A leucine in a loop of the ribosome maturation factor RimP, from a Bacteroidia bacterium, stood out at the target site, where it lay against two helices of a 91-residue minibinder. Beside it ran an acidic strand of the target, whose edge paired with a strand of the binder.

Target sequence: MLTESEVKALVETWLAGYTADADFFVERVEVAGDAVRVYIDRDAGIGLEECATVSRGLSAMLESEGVDAELEVSSPGLSEPIEHPRIFRKRLGSGVELLLTNRQKVRGVLQGYDGQQVEVLVMVKERPEGKKRSRLVERLEAYPLEEIRSVRVSFDK

Starting binder sequence: RELRVEYPPFVPDEEGARALASVDTGPFDRFVEGARRSGRAPSLGEVLEAIRAILRQVDALDPARREVLFRALLEAYDAKVLPVVRQRVPR

Predicted starting complex, target first:
Amino acid sequence: MLTESEVKALVETWLAGYTADADFFVERVEVAGDAVRVYIDRDAGIGLEECATVSRGLSAMLESEGVDAELEVSSPGLSEPIEHPRIFRKRLGSGVELLLTNRQKVRGVLQGYDGQQVEVLVMVKERPEGKKRSRLVERLEAYPLEEIRSVRVSFDK
Amino acid sequence: RELRVEYPPFVPDEEGARALASVDTGPFDRFVEGARRSGRAPSLGEVLEAIRAILRQVDALDPARREVLFRALLEAYDAKVLPVVRQRVPR
């Protein structure tokens, strides 16, 4: 009888071999008891037909390994925080909220991603030279990937 | 008063729910149903535009309340559309 960790590894291994297509990624795999849940995505989006193709392949593999499980394949929800770095390409130009590893939240418009750093246009308070009042100005801020725990969609205005 | 702080603004988001009840959600509802019928998840941009049509009707709300409404609409979209894309294989 395979453990939950062993089942998860089988699923992840199968998914790693599923396609060479560079815009496909696995957001996460969850195994709990006899339930296996797989969340897949593409930069261009995921539809019913690809979820069906993946579910057929995974179901056949799990059956061949003697795993008796309920399988679910879907895309991640738009309302959920995402930790996978590929989300930054998909969210480019959108309002986002970053959760940093120091637990601070950064809200702004995702302006860039170069594979190592994420650039966000944020509103900050600055006191211009010679002025007594602060005002809100736009500033482009860069955050290294290792400082970002997760990202979710935010309303930018 | 300490109990007012616990009640309406942040334990349940009643202001967002009340604001939604006062607006025309028809275009958003039709958008969601169209996505369900097609079996194709719309792009993020399409979903955001449908939500913006509602948020424009309440642009007088403070930004925090509009963010809560935005998230409620995203959650409603997910609840109705994700099942159409989802593939479930029973044991």

All structures and changes in binding described here were computed, and none was measured.

## Design 1: G39L

Judged against the starting design, the G39L variant's predicted hold on the target was much firmer. The glycine, in a binder loop, had only grazed target L48, whereas the leucine rested against it and formed a backbone-to-backbone hydrogen bond with it. Such a bond needs no particular side chain, so the leucine may have helped by adding nonpolar contact and settling the loop in this pose. This design became the baseline.

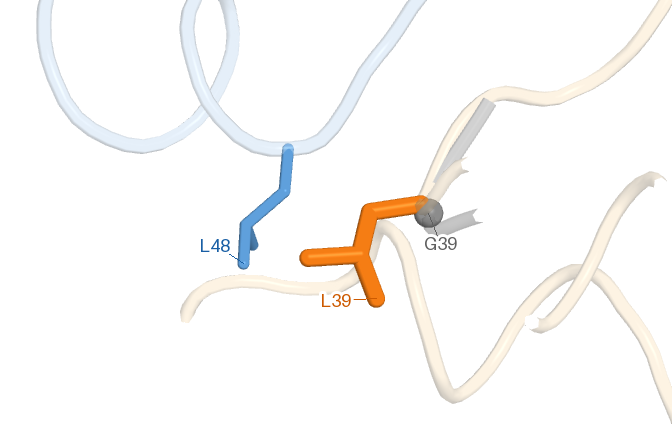
G39L beside target L48, with the old side chain in gray, the new one in orange and the target in blue. These views use one predicted model apiece and draw its polar contacts as dashes; the discussion ignores those that don't recur across predictions.

## Design 2: V84I

In this model, V84I appeared to leave the binder no better or worse at binding the target. Either residue at this strand position only brushed target L48, so the extra carbon apparently had little to cover. Elsewhere, binder V85 gained contact with target C51 and binder L82 lost contact with target P76. The mutation was not kept.

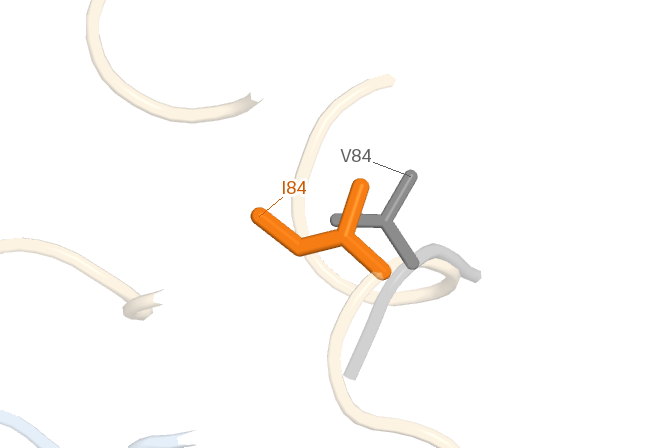
V84I, with no target residue near enough to be drawn.

## Design 3: R86E

Relative to the baseline, R86E was predicted to strongly disfavor complex formation. The arginine, on the binder's pairing strand, had lain against target E72 and S74 and formed a salt bridge with E72. The variant could not be placed reliably, but repulsion between the new glutamate and the acidic target strand was a plausible cause. R86 was retained.

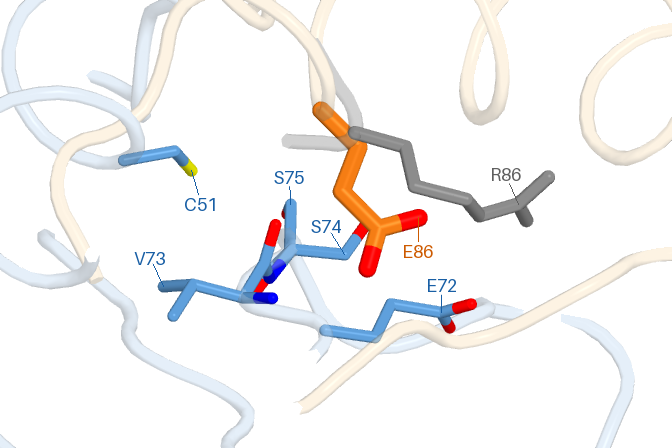
R86E laid onto the earlier pose, with target C51, E72, V73, S74 and S75.

## Design 4: L74F

L74F seemed to hurt predicted binding badly. The leucine, in the binder's fourth helix, had sat against target L78 and S79. No dependable pose emerged for the variant, so it could only be inferred that a rigid aromatic ring fitted poorly against this loop. The baseline stood.

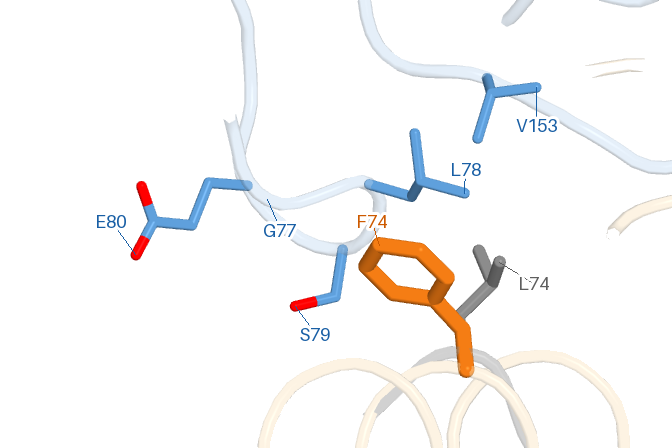
L74F laid onto the earlier pose, with target G77, L78, S79, E80 and V153.

## Design 5: R40Q+E75Y+R88A

R40Q+E75Y+R88A was predicted to be highly detrimental to binding relative to the baseline. Binder loop residue R40 had formed a salt bridge with target E50, hydrogen-bonded to the backbone of target G45 and touched target G47, despite the like charge of target R42 nearby. Binder strand residue R88 had paired with target E72, while helical E75 scarcely reached target S79.

The variant had no trustworthy pose. Removing arginines that faced acidic partners was a likely cost, although no single mutation could be blamed. None was kept.

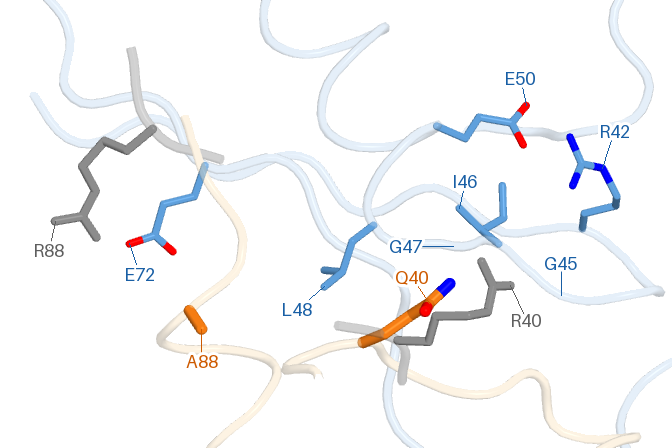
R40Q and R88A, with target R42, G45, G47, E50 and E72 among the residues drawn.

## Design 6: D78F

Against the baseline, the D78F variant's modelled hold on the target was much looser. The aspartate, in the fourth helix, had touched target G77 and hydrogen-bonded to target S79 and to the backbone of L78 and S79. Phenylalanine leaned on target L78, but its side chain could make none of these bonds, which probably explained the loss.

The pose shifted as well, drawing binder residues 3 to 5 onto the target while binder R40, A41 and S43 lost contacts. D78 was retained.

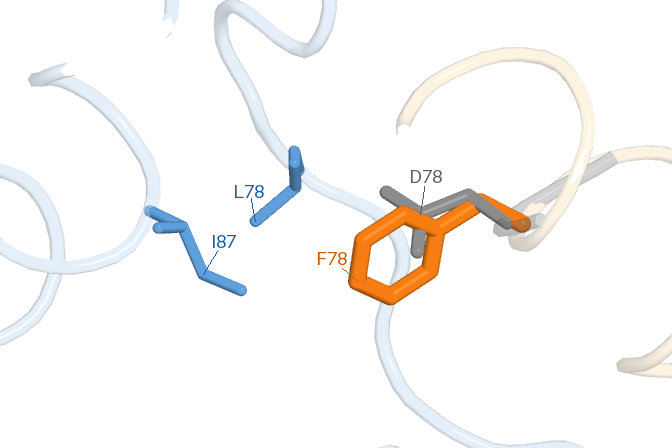
D78F with target L78 and I87, the old binder laid onto the new pose.

## Design 7: D78R

In this model, D78R appeared to leave the binder far worse at binding the target. The hydrogen bonds to target L78 and S79 disappeared, and the binder took a different pose, in which the arginine met target E12 and T13 and formed a salt bridge with E12. Together with D78F, this suggested that the target loop suited a short hydrogen-bond acceptor, which neither replacement supplied. The baseline was unchanged.

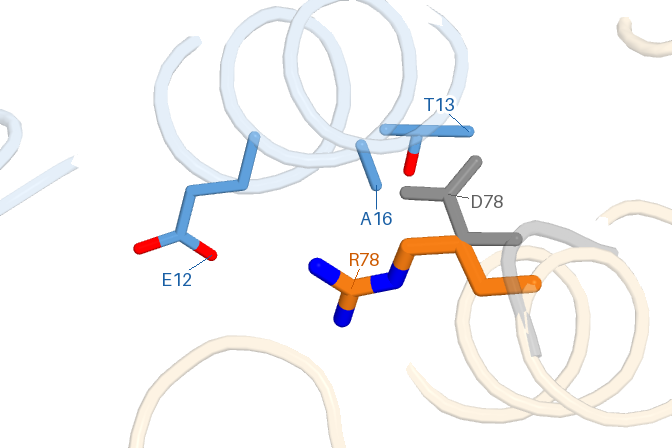
D78R with target E12, T13 and A16, the old binder laid onto the new pose.

## Design 8: P90R

Relative to the baseline, P90R was predicted to favor complex formation. The proline, in the binder's tail, had skimmed target A69 and E70, and the arginine made similarly faint contact with target E63, V67 and D68. Its own contacts therefore did not explain the gain.

The pose shifted, however. Binder L3 met target A52 and R56, and binder R4 formed a salt bridge with target E70, while binder L39 let go of target L48 and binder R40 of target G47. Binder V85 now paired with the backbone of target V73, as Q87 had in the starting design. Removing proline's backbone constraint may have permitted this arrangement. The design became the baseline.

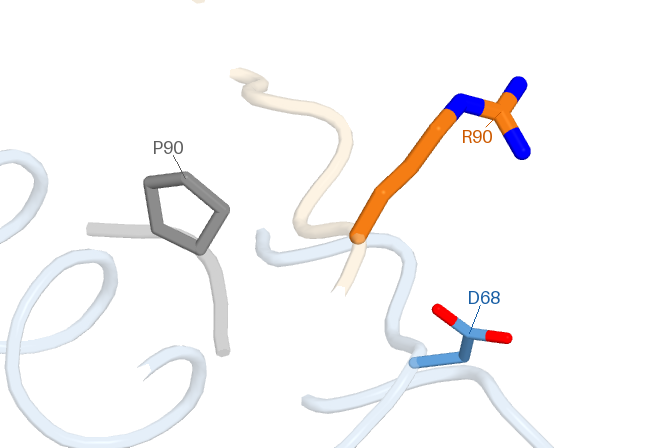
P90R with target D68, the old binder laid onto the new pose.

## Design 9: L74Y+L82R+V85A

L74Y+L82R+V85A seemed to hurt computed binding severely. In the binder helix, Y74 kept contact with target L78 but exchanged S79 for V153. In the following loop, R82 touched target G77 and hydrogen-bonded to the backbone of target S75, where leucine had made only glancing contacts. On the strand, A85 kept the bond to target V73 and contact with C51, but lost A52.

The salt bridge from binder R4 to target E70 also vanished, as did contact between binder V47 and target L78. The result echoed the earlier aromatic substitution at position 74, but the mutations were not separated, and all were discarded.

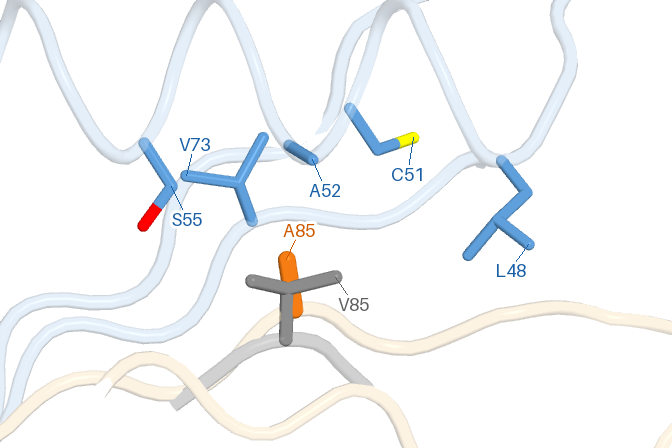
V85A with target L48, C51, A52, S55 and V73.

## Design 10: L39G+L82I+R90L

L39G+L82I+R90L was predicted to benefit binding relative to the baseline. Binder L39 had no lasting target contact in the shifted pose, and the restored glycine regained the backbone hydrogen bond with target L48, confirming that this bond did not require leucine. Binder I82 settled against target S75 and G77, where leucine had hardly engaged the loop. Binder L90 lay along target E63, G66, V67 and D68, a surface the arginine had only skimmed.

Each loop position thus fitted more closely, although their separate contributions remained unknown. All three mutations entered the baseline.

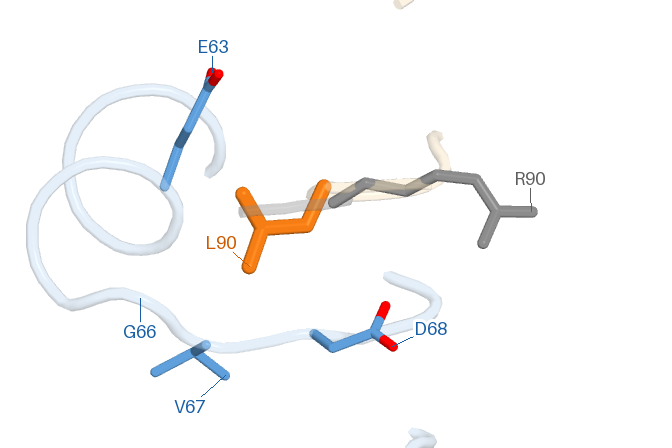
R90L with target E63, G66, V67 and D68.

## Design 11: R91F

Judged against the baseline, the R91F variant's predicted hold was neither firmer nor looser. The binder's terminal arginine had formed salt bridges with target D34 and D68, whereas phenylalanine merely brushed target E63 and G66. Ion pairs at a mobile, solvated chain end often contribute little, which may have been the case here. The arginine stayed.

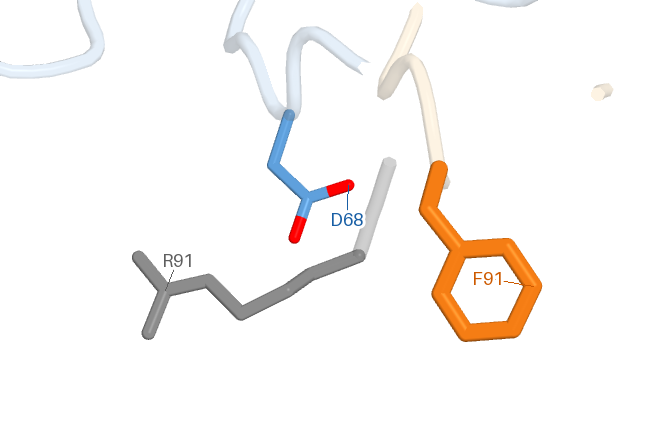
R91F with target D68, the old binder laid onto the new pose.

## Design 12: R86K

In this model, R86K appeared to leave the binder about as good at binding as before. Arginine had formed salt bridges with target E70 and E72, and lysine kept the one with E72. Binder I82 also lost contact with target S75. Set beside R86E, this suggested that positive charge mattered more at this strand position than the exact group carrying it. The mutation was not adopted.

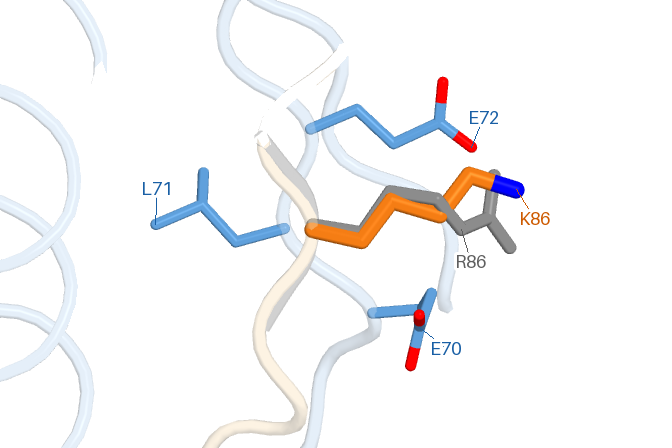
R86K with target E70, L71 and E72.

## Design 13: S22R

Relative to the baseline, S22R seemed to strongly disfavor complex formation in the prediction. Neither residue at this position in the binder's first helix made sustained contact with the target, so direct contacts offered no explanation. The pose shifted, with binder R52 gaining a salt bridge to target D156, while binder L3 left target A52 and R56 and binder R4 lost its bridge to target E70. The effect was presumably indirect, and S22 was retained.

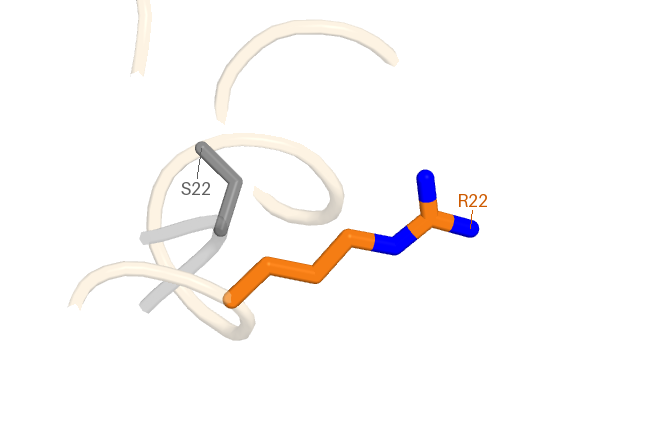
S22R, the old binder laid onto the new pose, with no target residue near enough to be drawn.

## Design 14: Y77V

Y77V seemed neutral for predicted binding. The tyrosine, in the fourth helix, had rested on target L78, which the smaller valine scarcely reached, and binder L44 also lost contact with that leucine. The ring thus appeared dispensable, perhaps because other binder side chains still covered target L78. The baseline stood.

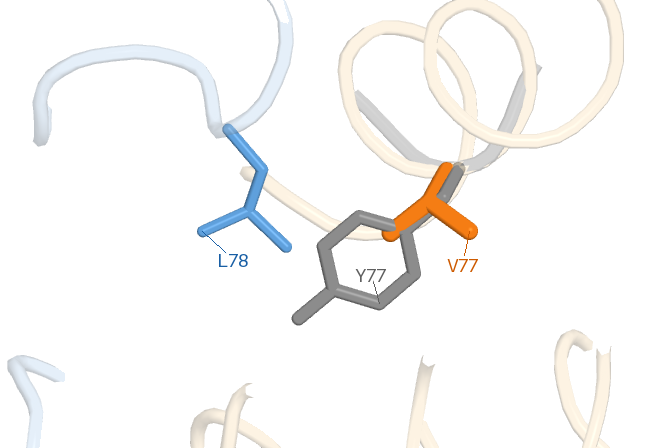
Y77V with target L78.

## Design 15: I82V+V85A+R91E

I82V+V85A+R91E was predicted to be strongly detrimental to binding relative to the baseline. In the binder, V82 kept contact with target S75 but lost G77, A85 preserved valine's contacts with target C51 and V73, and E91 gave up the salt bridges to target D34 and D68. The links from binder R4 to target E70 and from binder G39 to target L48 were also lost.

Smaller nonpolar side chains and a negative charge near an acidic patch could each have contributed. V85A had also been part of design 9, but neither design isolated it. None of the mutations was kept.

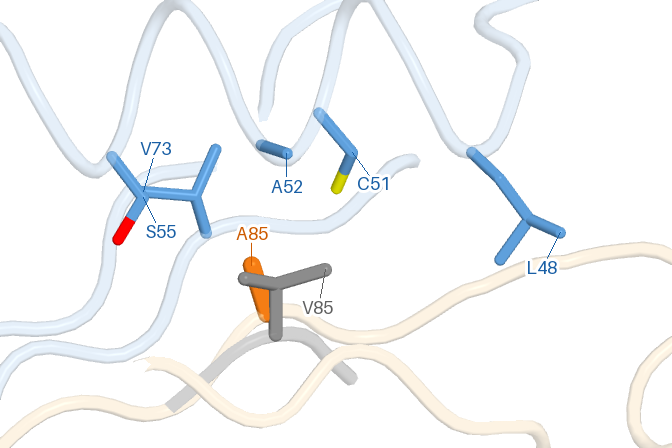
V85A with target L48, C51, A52, S55 and V73.

## Design 16: G26E+I82Q+L90P

Against the baseline, the G26E+I82Q+L90P variant's computed hold on the target was looser. Position 26, in the binder's second helix, made no persistent target contact before or after. Binder Q82 only skirted target S75 to L78, where isoleucine had sat closely, and neighboring P83 lost its backbone hydrogen bond to target S74. Binder P90 kept contact with target E63 but lost G66, V67 and D68. A poorer fit at positions 82 and 90 was a plausible cause, though an effect of G26E could not be excluded. The baseline was retained.

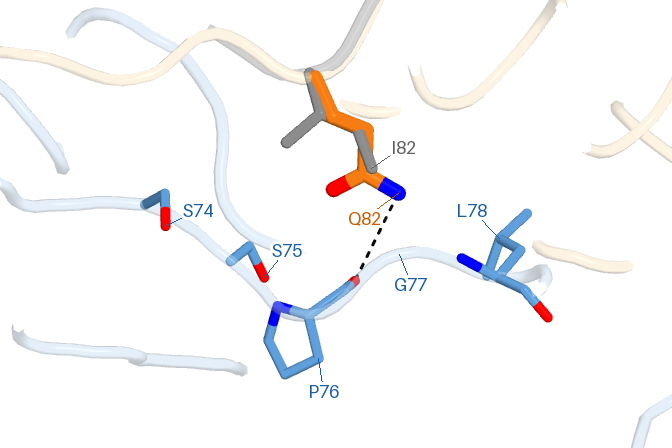
I82Q with target S74, S75, P76, G77 and L78.

## The best design and the target's preferences

Design 10 was the best overall, with predicted binding far better than that of the starting design. Because position 39 had returned to glycine, its net change was L82I+P90L.

Final binder sequence: RELRVEYPPFVPDEEGARALASVDTGPFDRFVEGARRSGRAPSLGEVLEAIRAILRQVDALDPARREVLFRALLEAYDAKVIPVVRQRVLR

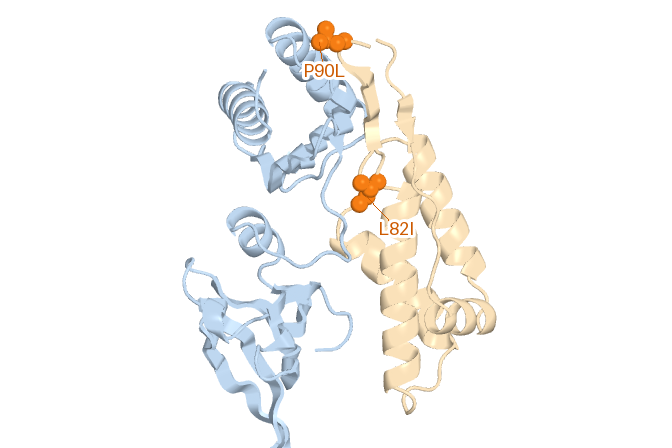
The final complex, with the target in pale blue, the binder in pale orange and the side chains that differ from the start as orange spheres.

At the target's G77 to S79 loop, the predictions favored a short hydrogen-bond acceptor, aspartate, at binder position 78 and leucine at 74, while 77 tolerated a smaller side chain. Binder L44, V47, L55 and F70 supplied nonpolar contact around target L78, V153 and F155, although they were never varied.

Along the target's acidic strand, the favored design paired the backbones of binder V85, Q87 and V89 with target V73, L71 and A69, and either arginine or lysine served at binder position 86. Isoleucine at 82, leucine at 90 and glycine at 39 were favored as a set, whereas the terminal arginine was replaceable by phenylalanine.

The predictions argued against an aromatic ring at binder position 74, a bulky replacement at 78, a negative charge at 86 and arginine at 22. Proline at 90 was also less favored. Alanine at 85, glutamate at 91 and removal of binder R40 and R88 fared poorly too, but were seen only in combination with other mutations.